Student: The target is ribosomal RNA large subunit methyltransferase H from an Oscillospiraceae bacterium: MLKINIIAIGRLSIKYLNDGVNDYIGRIKRFYNINVIELPEVRPQDDSEKSILSSLEQEGIKIRERLEKNKGVVIALAVEGNRTGTEEFAELITGYSLVSSTINFVIGSHLGLSENVKKSADYLLSLSDMTMTHQFARLMLVEQIYRAATIEKGMKYHRG

The starting binder is a nanobody, numbered sequentially along its chain: QVQLVETGGGLVQAGGSLRLSCAASGNISISVIMGWYRQAPGKQRELVAAIAINGTKNYADSVQGRFTISRDNAKNAVYLQMNSLTPEDTAVYFCNARNFKRPSSKGFADYWGQGTQVTVSS

Predicted structure:
């Protein structure tokens, strides 16, 4: 069974987003061994670029440490990433399952991810051209993972 | 058109080694996944090894520990170092590359080489 880790910076503070994520996680467990790993956000001391980059690098160190414990394919969410449609995303998961039994998705805070994390990824994923919060992006990601699983199994959830 | 060209096949004694190489010809984007497949006479094509852009890789159980896949992203090329070969490794070996479809198309395209024969004598 494919293992999927979602390594995310920060907790879901909005209840309906947390409930939504948990609902999709429960549905995905029929198809994949899925885990959510929340790592603490490092708040910058001020709004300077230097302070922001320092905070992202500190988060990046913790992310890379967790990736070492969970070796596999790394897909990082980034606004500059490849815009990937639903069917393309399903094909991506199926293709990467040939490369590894573990797929790690990495989601940053509202400030994004360090360059070192993005450079180490096997794929940069952009979920949409539209701006969204990082908490909503987590819900969108798990919905798309579930949808991809249903496409692979020929289930009626996806119509396309 | 895009073509994948395999090199490095041939006849080798059991216990020997070969190195397969494959490079894409044409003006294509970097491959998301590259791999090697093989097909022995009367058998289905099977995955031997696959590799992602940053080096994450997997092997068929039958070749684990004996074969090593690698890639050169600047050349969009993939390699298979085959050690401790046995007659059961005799097959046509195919290079595979998965790319985004171009342009306007959705999904991925798989490109295949024509294959290179590997024959392992006892």
């Amino acid at each position: 069974m494919l293992k999927i880790n979602i390594i995310a910076i920060g907790r879901l503070s909005i209840k309906y987003l947390n409930d939504g994520v948990n609902d999709y996680i429960g549905r995905i467990k029929r198809f994949y061994n899925i885990n959510v790993i929340e790592l603490p956000e490092v708040r910058p001391q001020d709004d300077s670029e230097k302070s922001i980059l320092s905070s992202l690098e500190q988060e990046g160190i913790k992310i890379r440490e967790r990736l070492e414990k969970n070796k596999g394919v790394v897909i990082a969410l980034a606004v500059e990433g490849n815009r990937t449609g639903t069917e393309e995303f399903a094909e991506l998961i199926t293709g990467y399952s040939l490369v590894s039994s573990t797929i790690n998705f990495v989601i940053g805070s509202h400030l994004g991810l360090s360059e070192n994390v993005k450079k180490s990824a096997d794929y940069l994923l952009s979920l949409s051209d539209m701006t969204m919060t990082h908490q909503f992006a987590r819900l969108m990601l798990v919905e798309q993972i579930y949808r991809a699983a249903t496409i692979e199994k020929g289930m009626k959830y996806h119509r396309g | 058109q895009v073509q994948l060209v395999e090199t490095g096949g041939g006849l080798v004694q059991a216990g020997g080694s070969l190195r397969l190489s494959c490079a894409a010809s044409g003006n294509i984007s970097i491959s998301v996944i590259m791999g090697w497949y093989r097909q022995a006479p009367g058998k289905q094509r099977e995955l031997v090894a696959a590799i992602a852009i940053n080096g994450t890789k997997n092997y068929a159980d039958s070749v684990q520990g004996r074969f090593t896949i690698s890639r050169d992203n600047a050349k969009n090329a993939v390699y298979l170092q085959m050690n401790s070969l046995t007659p059961e490794d005799t097959a046509v070996y195919f290079c595979n590359a998965r790319n985004f479809k171009r342009p306007s198309s959705k999904g991925f395209a798989d490109y295949w080489g024509q294959g290179t024969q590997v024959t392992v004598s006892s």

Where do they meet?

Tutor: The structures and binding outcomes here all come from computation, not experiment. The target offers helical residues E88, E91, L92, G95, Y96, L98 and V99, with G72, V73, N82 and the stretch from K119 to Y123 nearby. The binder's CDR1 and CDR2 meet the area around Y96, V99 and D122, framework L47 rests on L98, and CDR3 reaches toward N82, E88 and E91.

Student: What does R102→T/P103→K do in the binder's CDR3?

Tutor: The predicted effect is positive, so this becomes the working design. Neither position holds a steady target contact before or after. Replacing proline may free the loop's backbone, but the contacts don't explain the gain.

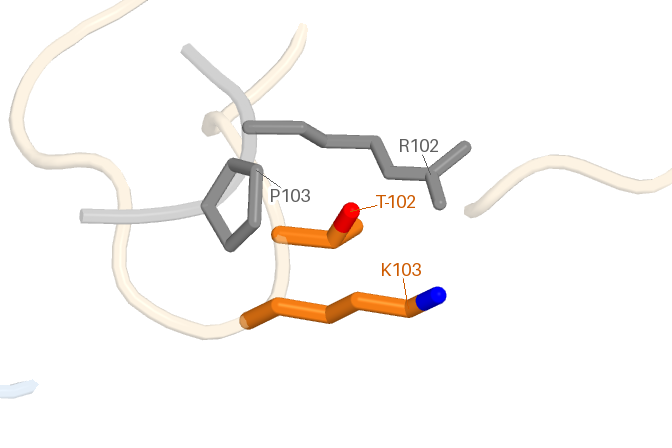
R102→T/P103→K, with no target residue close enough to draw; close-ups show old side chains in gray, new ones in orange and target residues in blue. In every panel, a dashed line is a polar contact in that particular model; the discussion ignores those that don't recur across predictions.

Student: And I33→V/A52→I, in CDR1 and CDR2?

Tutor: Predicted affinity falls sharply, and no reliable pose emerges. In the working design, I33 lies against the target's G95, Y96 and V99, and A52 against Y96 and D122. Shortening one may loosen the packing, while enlarging the other may crowd it.

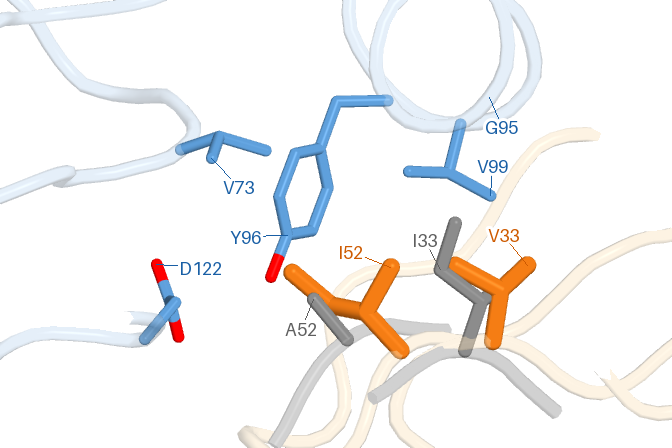
I33→V/A52→I near the target's G95, Y96, V99 and D122.

Student: What about T56→I in CDR2?

Tutor: It is predicted to be neutral, so threonine stays. Isoleucine still touches the target's G72 and V73, but loses V99 and the hydrogen bond to G72's backbone. That bond appears dispensable.

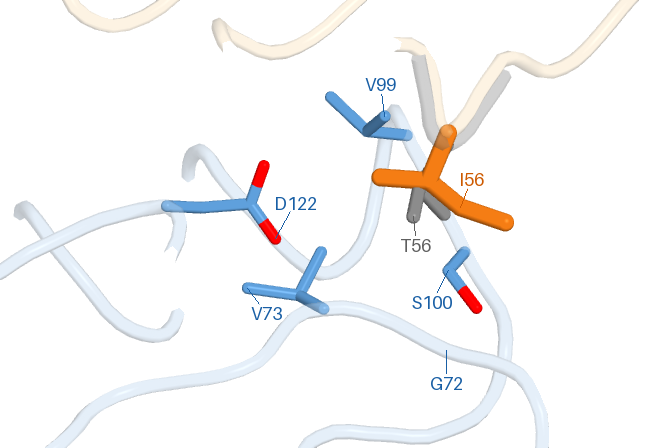
T56→I beside the target's G72, V73 and V99.

Student: How does F100→W/K106→F fare in CDR3?

Tutor: It is a much poorer predicted binder. Position 100 moves from the target's E88 to N82, T84 and Y123, while F106 settles on G85 and E88, which lysine only grazed. Meanwhile A52 loses the target's D122 and T56 loses V99. The bulkier loop may pull CDR2 out of place.

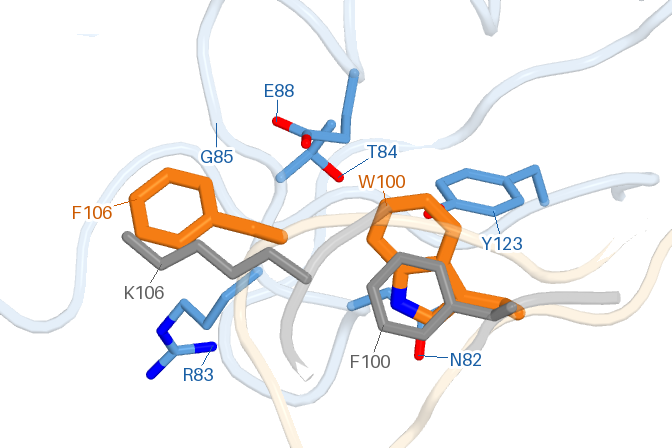
F100→W/K106→F with the target's N82, T84, G85, E88 and Y123.

Student: And S31→L in CDR1?

Tutor: It is far inferior by the score. Neither side chain touches the target steadily, so the effect seems indirect. The binder's F100 gains the target's L92 and Y96, but F108 loses L92 and Y123, and I53 loses its backbone hydrogen bond to D122.

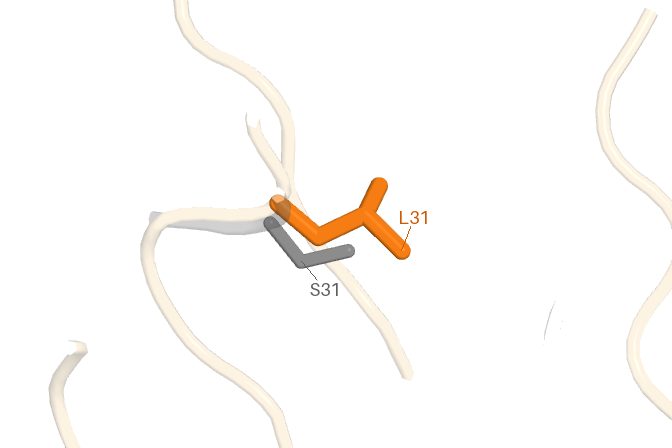
S31→L, with no target residue near enough to be drawn.

Student: What happens with N58→R/R98→T, in CDR2 and CDR3?

Tutor: The predicted effect is strongly negative, with no dependable placement of the binder. N58 normally hydrogen-bonds to the backbone of the target's L98 and touches V99, while R98 bonds to E91's backbone. Both side chains are replaced, so the loss can't be assigned to either.

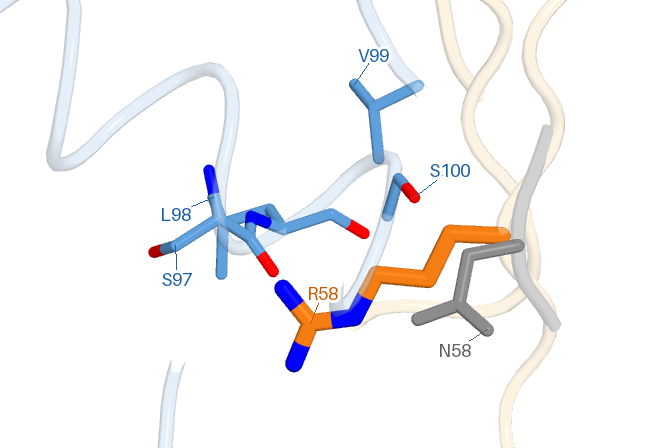
N58→R overlaid on the earlier pose, by the target's L98 and V99.

Student: How about V32→F/G55→N, in CDR1 and CDR2?

Tutor: This is predicted to be highly deleterious. Position 32 trades the target's Y123 for G95, and position 55 loses its faint touch on D122. The binder's A52, I53 and N54 also lose contacts with D122, as new packing forms on L98 and V99. The large ring may push the binder toward the helix.

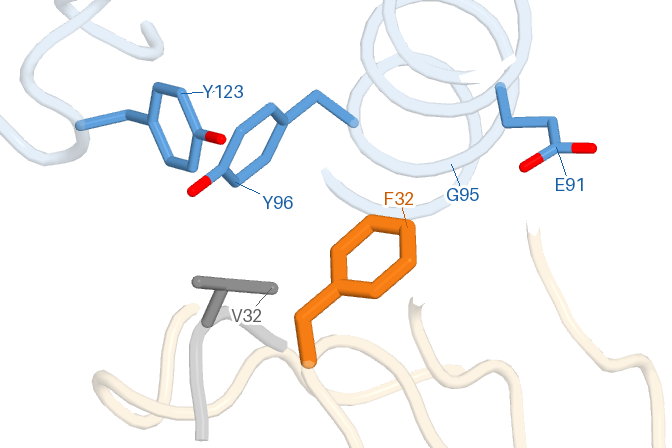
V32→F among the target's E91, G95, Y96 and Y123.

Student: And A52→D/N58→M, both in CDR2?

Tutor: Predicted affinity falls steeply, and the pose is uncertain. Aspartate would put a negative charge beside the target's D122, where alanine fits, and methionine cannot reproduce N58's hydrogen bond to L98. Either could be responsible.

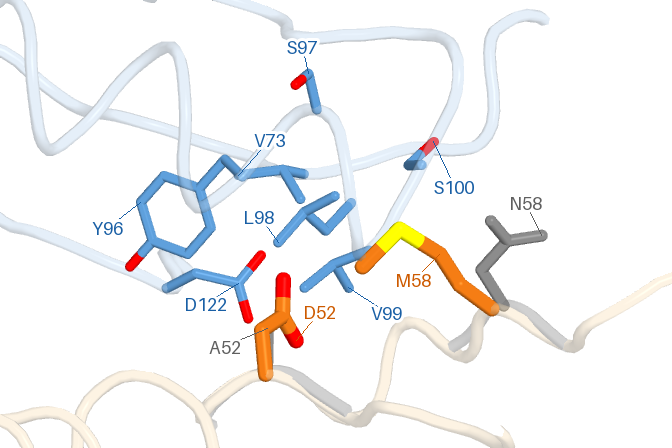
A52→D/N58→M overlaid on the earlier pose, near the target's Y96, L98, V99 and D122.

Student: What of A50→K/R98→A, in CDR2 and CDR3?

Tutor: It too is far inferior by the score, without a trustworthy pose. A50 sits against the target's V99, a nonpolar spot that probably suits a long, charged lysine poorly. Alanine at 98 also gives up the side-chain bond to the target's E91.

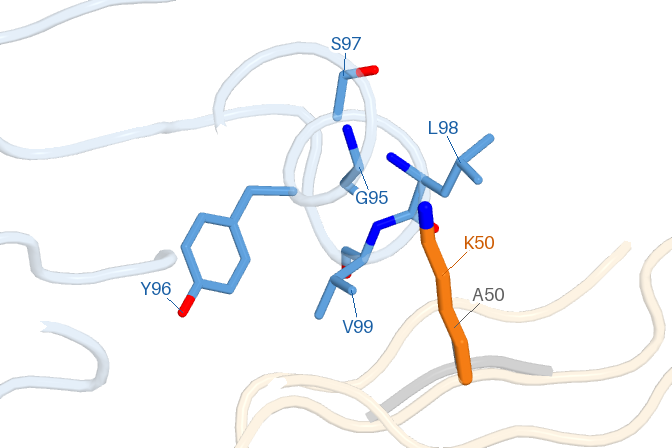
A50→K overlaid on the earlier pose, beside the target's L98 and V99.

Student: And A52→H/R98→Y?

Tutor: The predicted effect is again very negative, and no convincing pose forms. Histidine may not fit alanine's space by the target's Y96 and D122, and tyrosine is unlikely to mimic arginine's bond to E91.

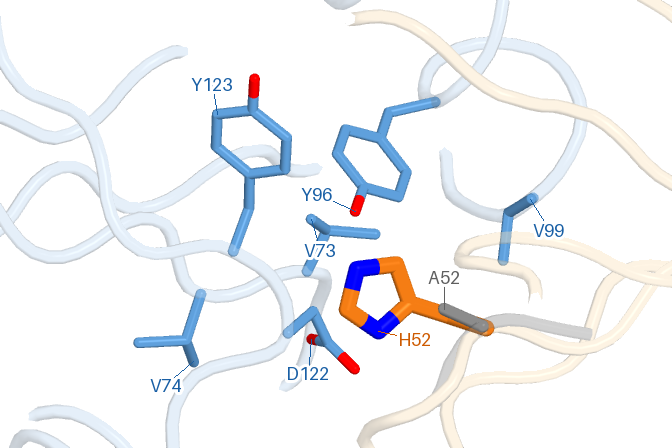
A52→H overlaid on the earlier pose, with the target's V73, Y96, V99 and D122.

Student: What does N54→T do in CDR2?

Tutor: Predicted affinity rises, and this becomes the working design. Asparagine already lies against the target's D122 and bonds to it through the binder's backbone. Threonine keeps that arrangement and adds a side-chain hydrogen bond. Its short reach probably places the hydroxyl well for the aspartate.

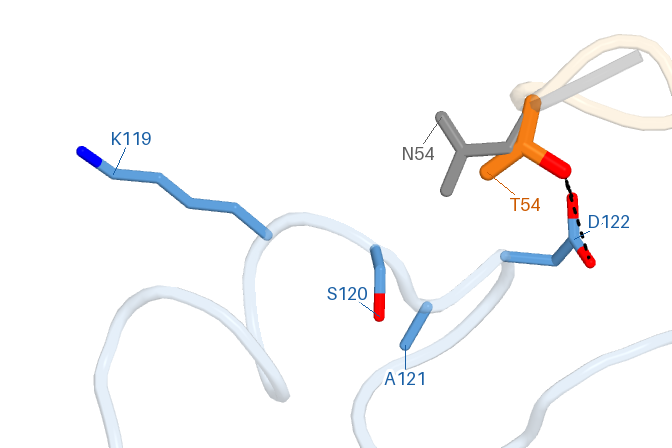
N54→T beside the target's K119, S120, A121 and D122.

Student: Then T54→D/G107→R, in CDR2 and CDR3?

Tutor: It is a far poorer predicted binder, with no secure pose. Aspartate replaces a hydrogen-bond donor with a charge likely to repel the target's D122. G107 only brushes the target's E88 and E91, and arginine may lack room there despite its complementary charge.

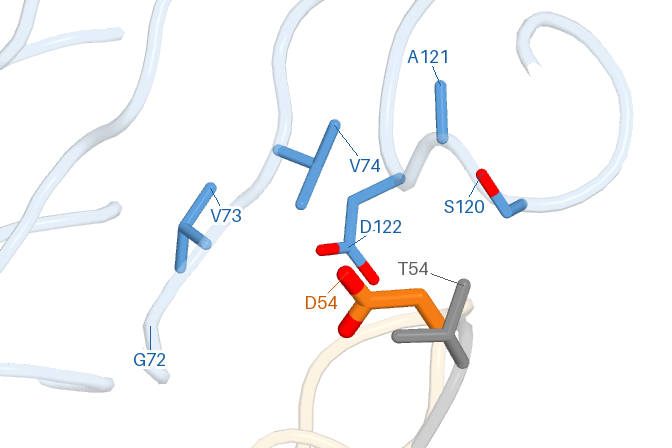
T54→D overlaid on the earlier pose, near the target's S120, A121 and D122.

Student: And T54→Y/G107→H?

Tutor: That is predicted to be strongly deleterious, and the placement is again unreliable. Tyrosine has a hydroxyl, but probably holds it too far out to reproduce threonine's bond to the target's D122. Losing glycine's flexibility could also matter.

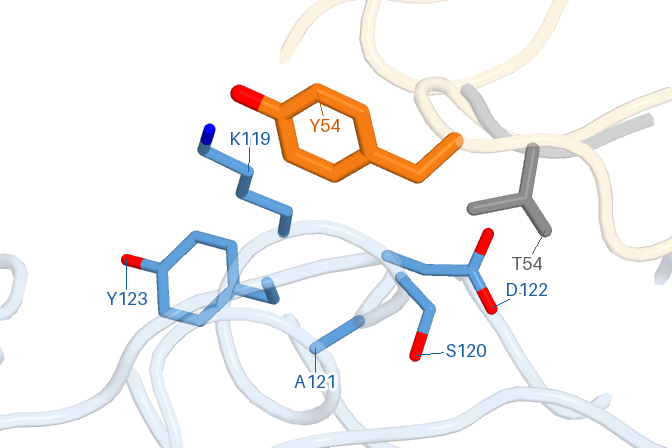
T54→Y with the target's K119 through Y123.

Student: What about A52→T alone?

Tutor: Predicted affinity falls a long way. Alanine simply rests on the target's D122, whereas threonine hydrogen-bonds to it and touches Y96 and V99. The binder's N58 gains packing on L98, but L47 loses it, and F100 loses Y123. Even modest extra bulk here seems to shift the wider fit, outweighing the local gains.

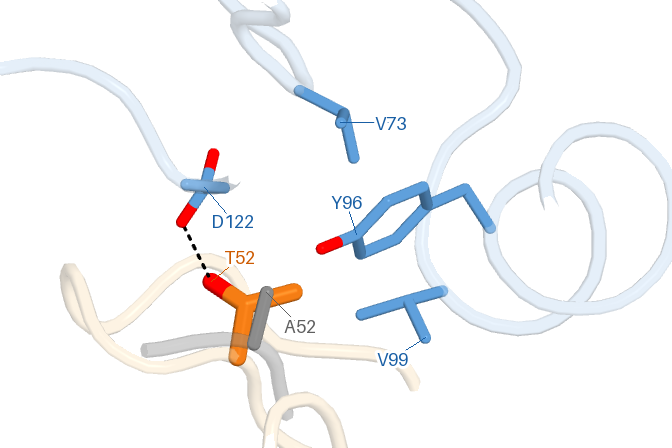
A52→T among the target's V73, Y96, V99 and D122.

Student: How does K101→G/F108→T do in CDR3?

Tutor: It is superior by the score and becomes the working design. K101 has no steady contact, and glycine lightly brushes the target's N82, R83 and Y123. F108 lies on E88, L92 and Y123, whereas threonine sits against E91 and bonds to it through its side chain instead of its backbone.

The binder's F100 leaves N82 for E91, L92 and Y96, apparently filling space that F108 vacates. R98's bond to E91 disappears, so it seems inessential here. Neither change can be credited alone.

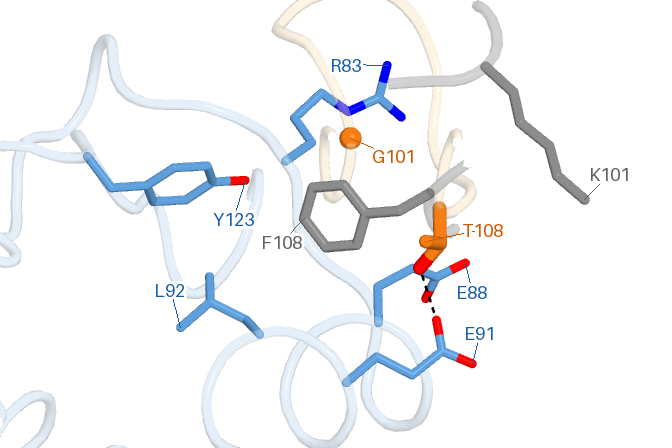
K101→G/F108→T with the target's R83, E88, E91, L92 and Y123.

Student: And T54→V?

Tutor: The predicted effect is strongly negative. Valine has nearly threonine's shape, with a methyl in place of the hydroxyl. It still touches the target's D122, but both the side-chain and backbone hydrogen bonds go. This suggests that polar bonding matters here beyond shape.

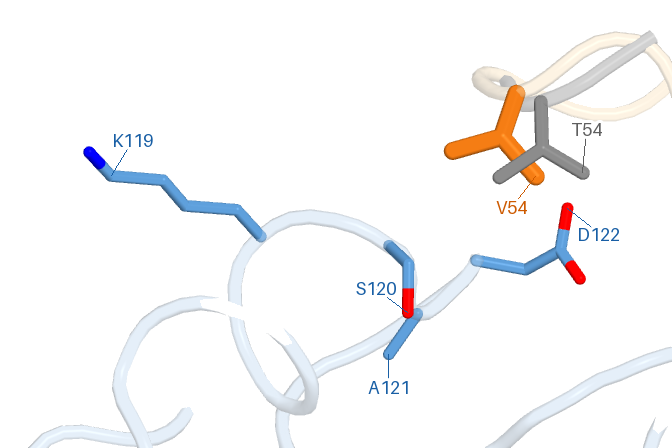
T54→V next to the target's S120, A121 and D122.

Student: What about A50→Y/T56→L in CDR2?

Tutor: It is a poorer predicted binder. Both positions keep their contacts, with tyrosine adding the target's L98 and leucine adding V73. I53 now touches the target's D122, but A52 loses it, as does T54's backbone bond. The larger pair may lever the loop out of position.

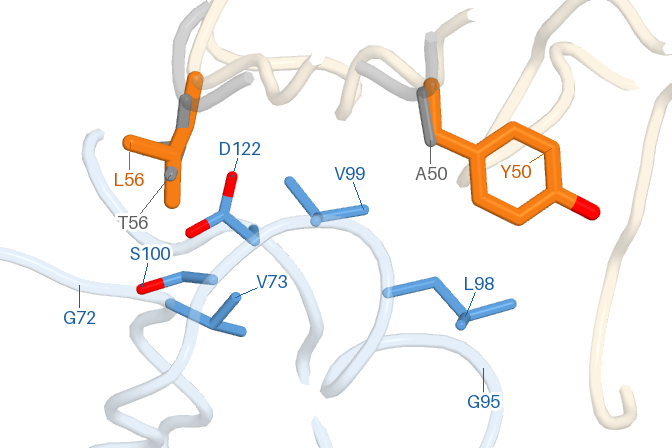
A50→Y/T56→L near the target's G72, V73, L98 and V99.

Student: And K57→S/K103→R, in CDR2 and CDR3?

Tutor: Predicted affinity is about level, so the working design stays. Position 57 just skims the target's V99 either way. K103 bonds through its backbone to the target's R83, while arginine bonds to E80 and N82 but brings its positive charge close to R83. The binder's T108 also loses its packing on E91. Gains and costs may cancel.

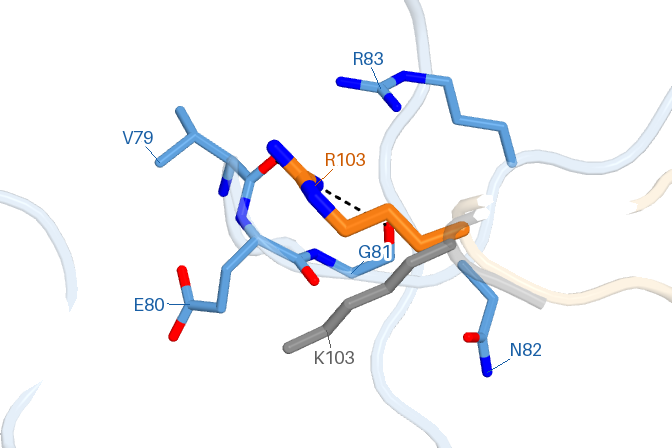
K103→R beside the target's E80, N82 and R83.

Student: Which design is best overall?

Tutor: The one carrying N54→T/K101→G/R102→T/P103→K/F108→T. It is a far better predicted binder than the start, with a confidently modelled interface: QVQLVETGGGLVQAGGSLRLSCAASGNISISVIMGWYRQAPGKQRELVAAIAITGTKNYADSVQGRFTISRDNAKNAVYLQMNSLTPEDTAVYFCNARNFGTKSSKGTADYWGQGTQVTVSS

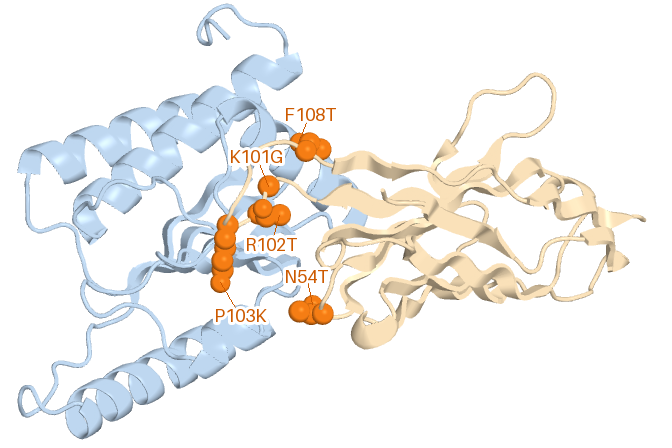
The final complex, with the target in pale blue, the binder in pale orange and side chains that differ from the start as orange spheres.

Student: So what does this target want from a binder?

Tutor: The predictions favor a close fit around the target's D122, with a small alanine at binder position 52 and a short hydrogen-bond donor, threonine, at 54. The target's G95, Y96, L98, V99 and Y123 are covered by the binder's nonpolar V32, I33, L47 and A50, with N58 bonding to L98's backbone. Position 56 accepts threonine or isoleucine.

In CDR3, the favored arrangement puts aromatic F100 on the target's L92, Y96 and Y123, and the small, polar T108 on E91. G101 is flexible, while the backbones of T102 and K103 bond to the target's R83 and that of G107 to E88.

The predictions argue against leucine at 31, more bulk at 52 and losing the donor at 54. Large side chains at 32, 50 and 107, and acids facing D122, also look risky, though that evidence comes from paired changes. Above all, avoid adding local contacts at the expense of the fit around D122.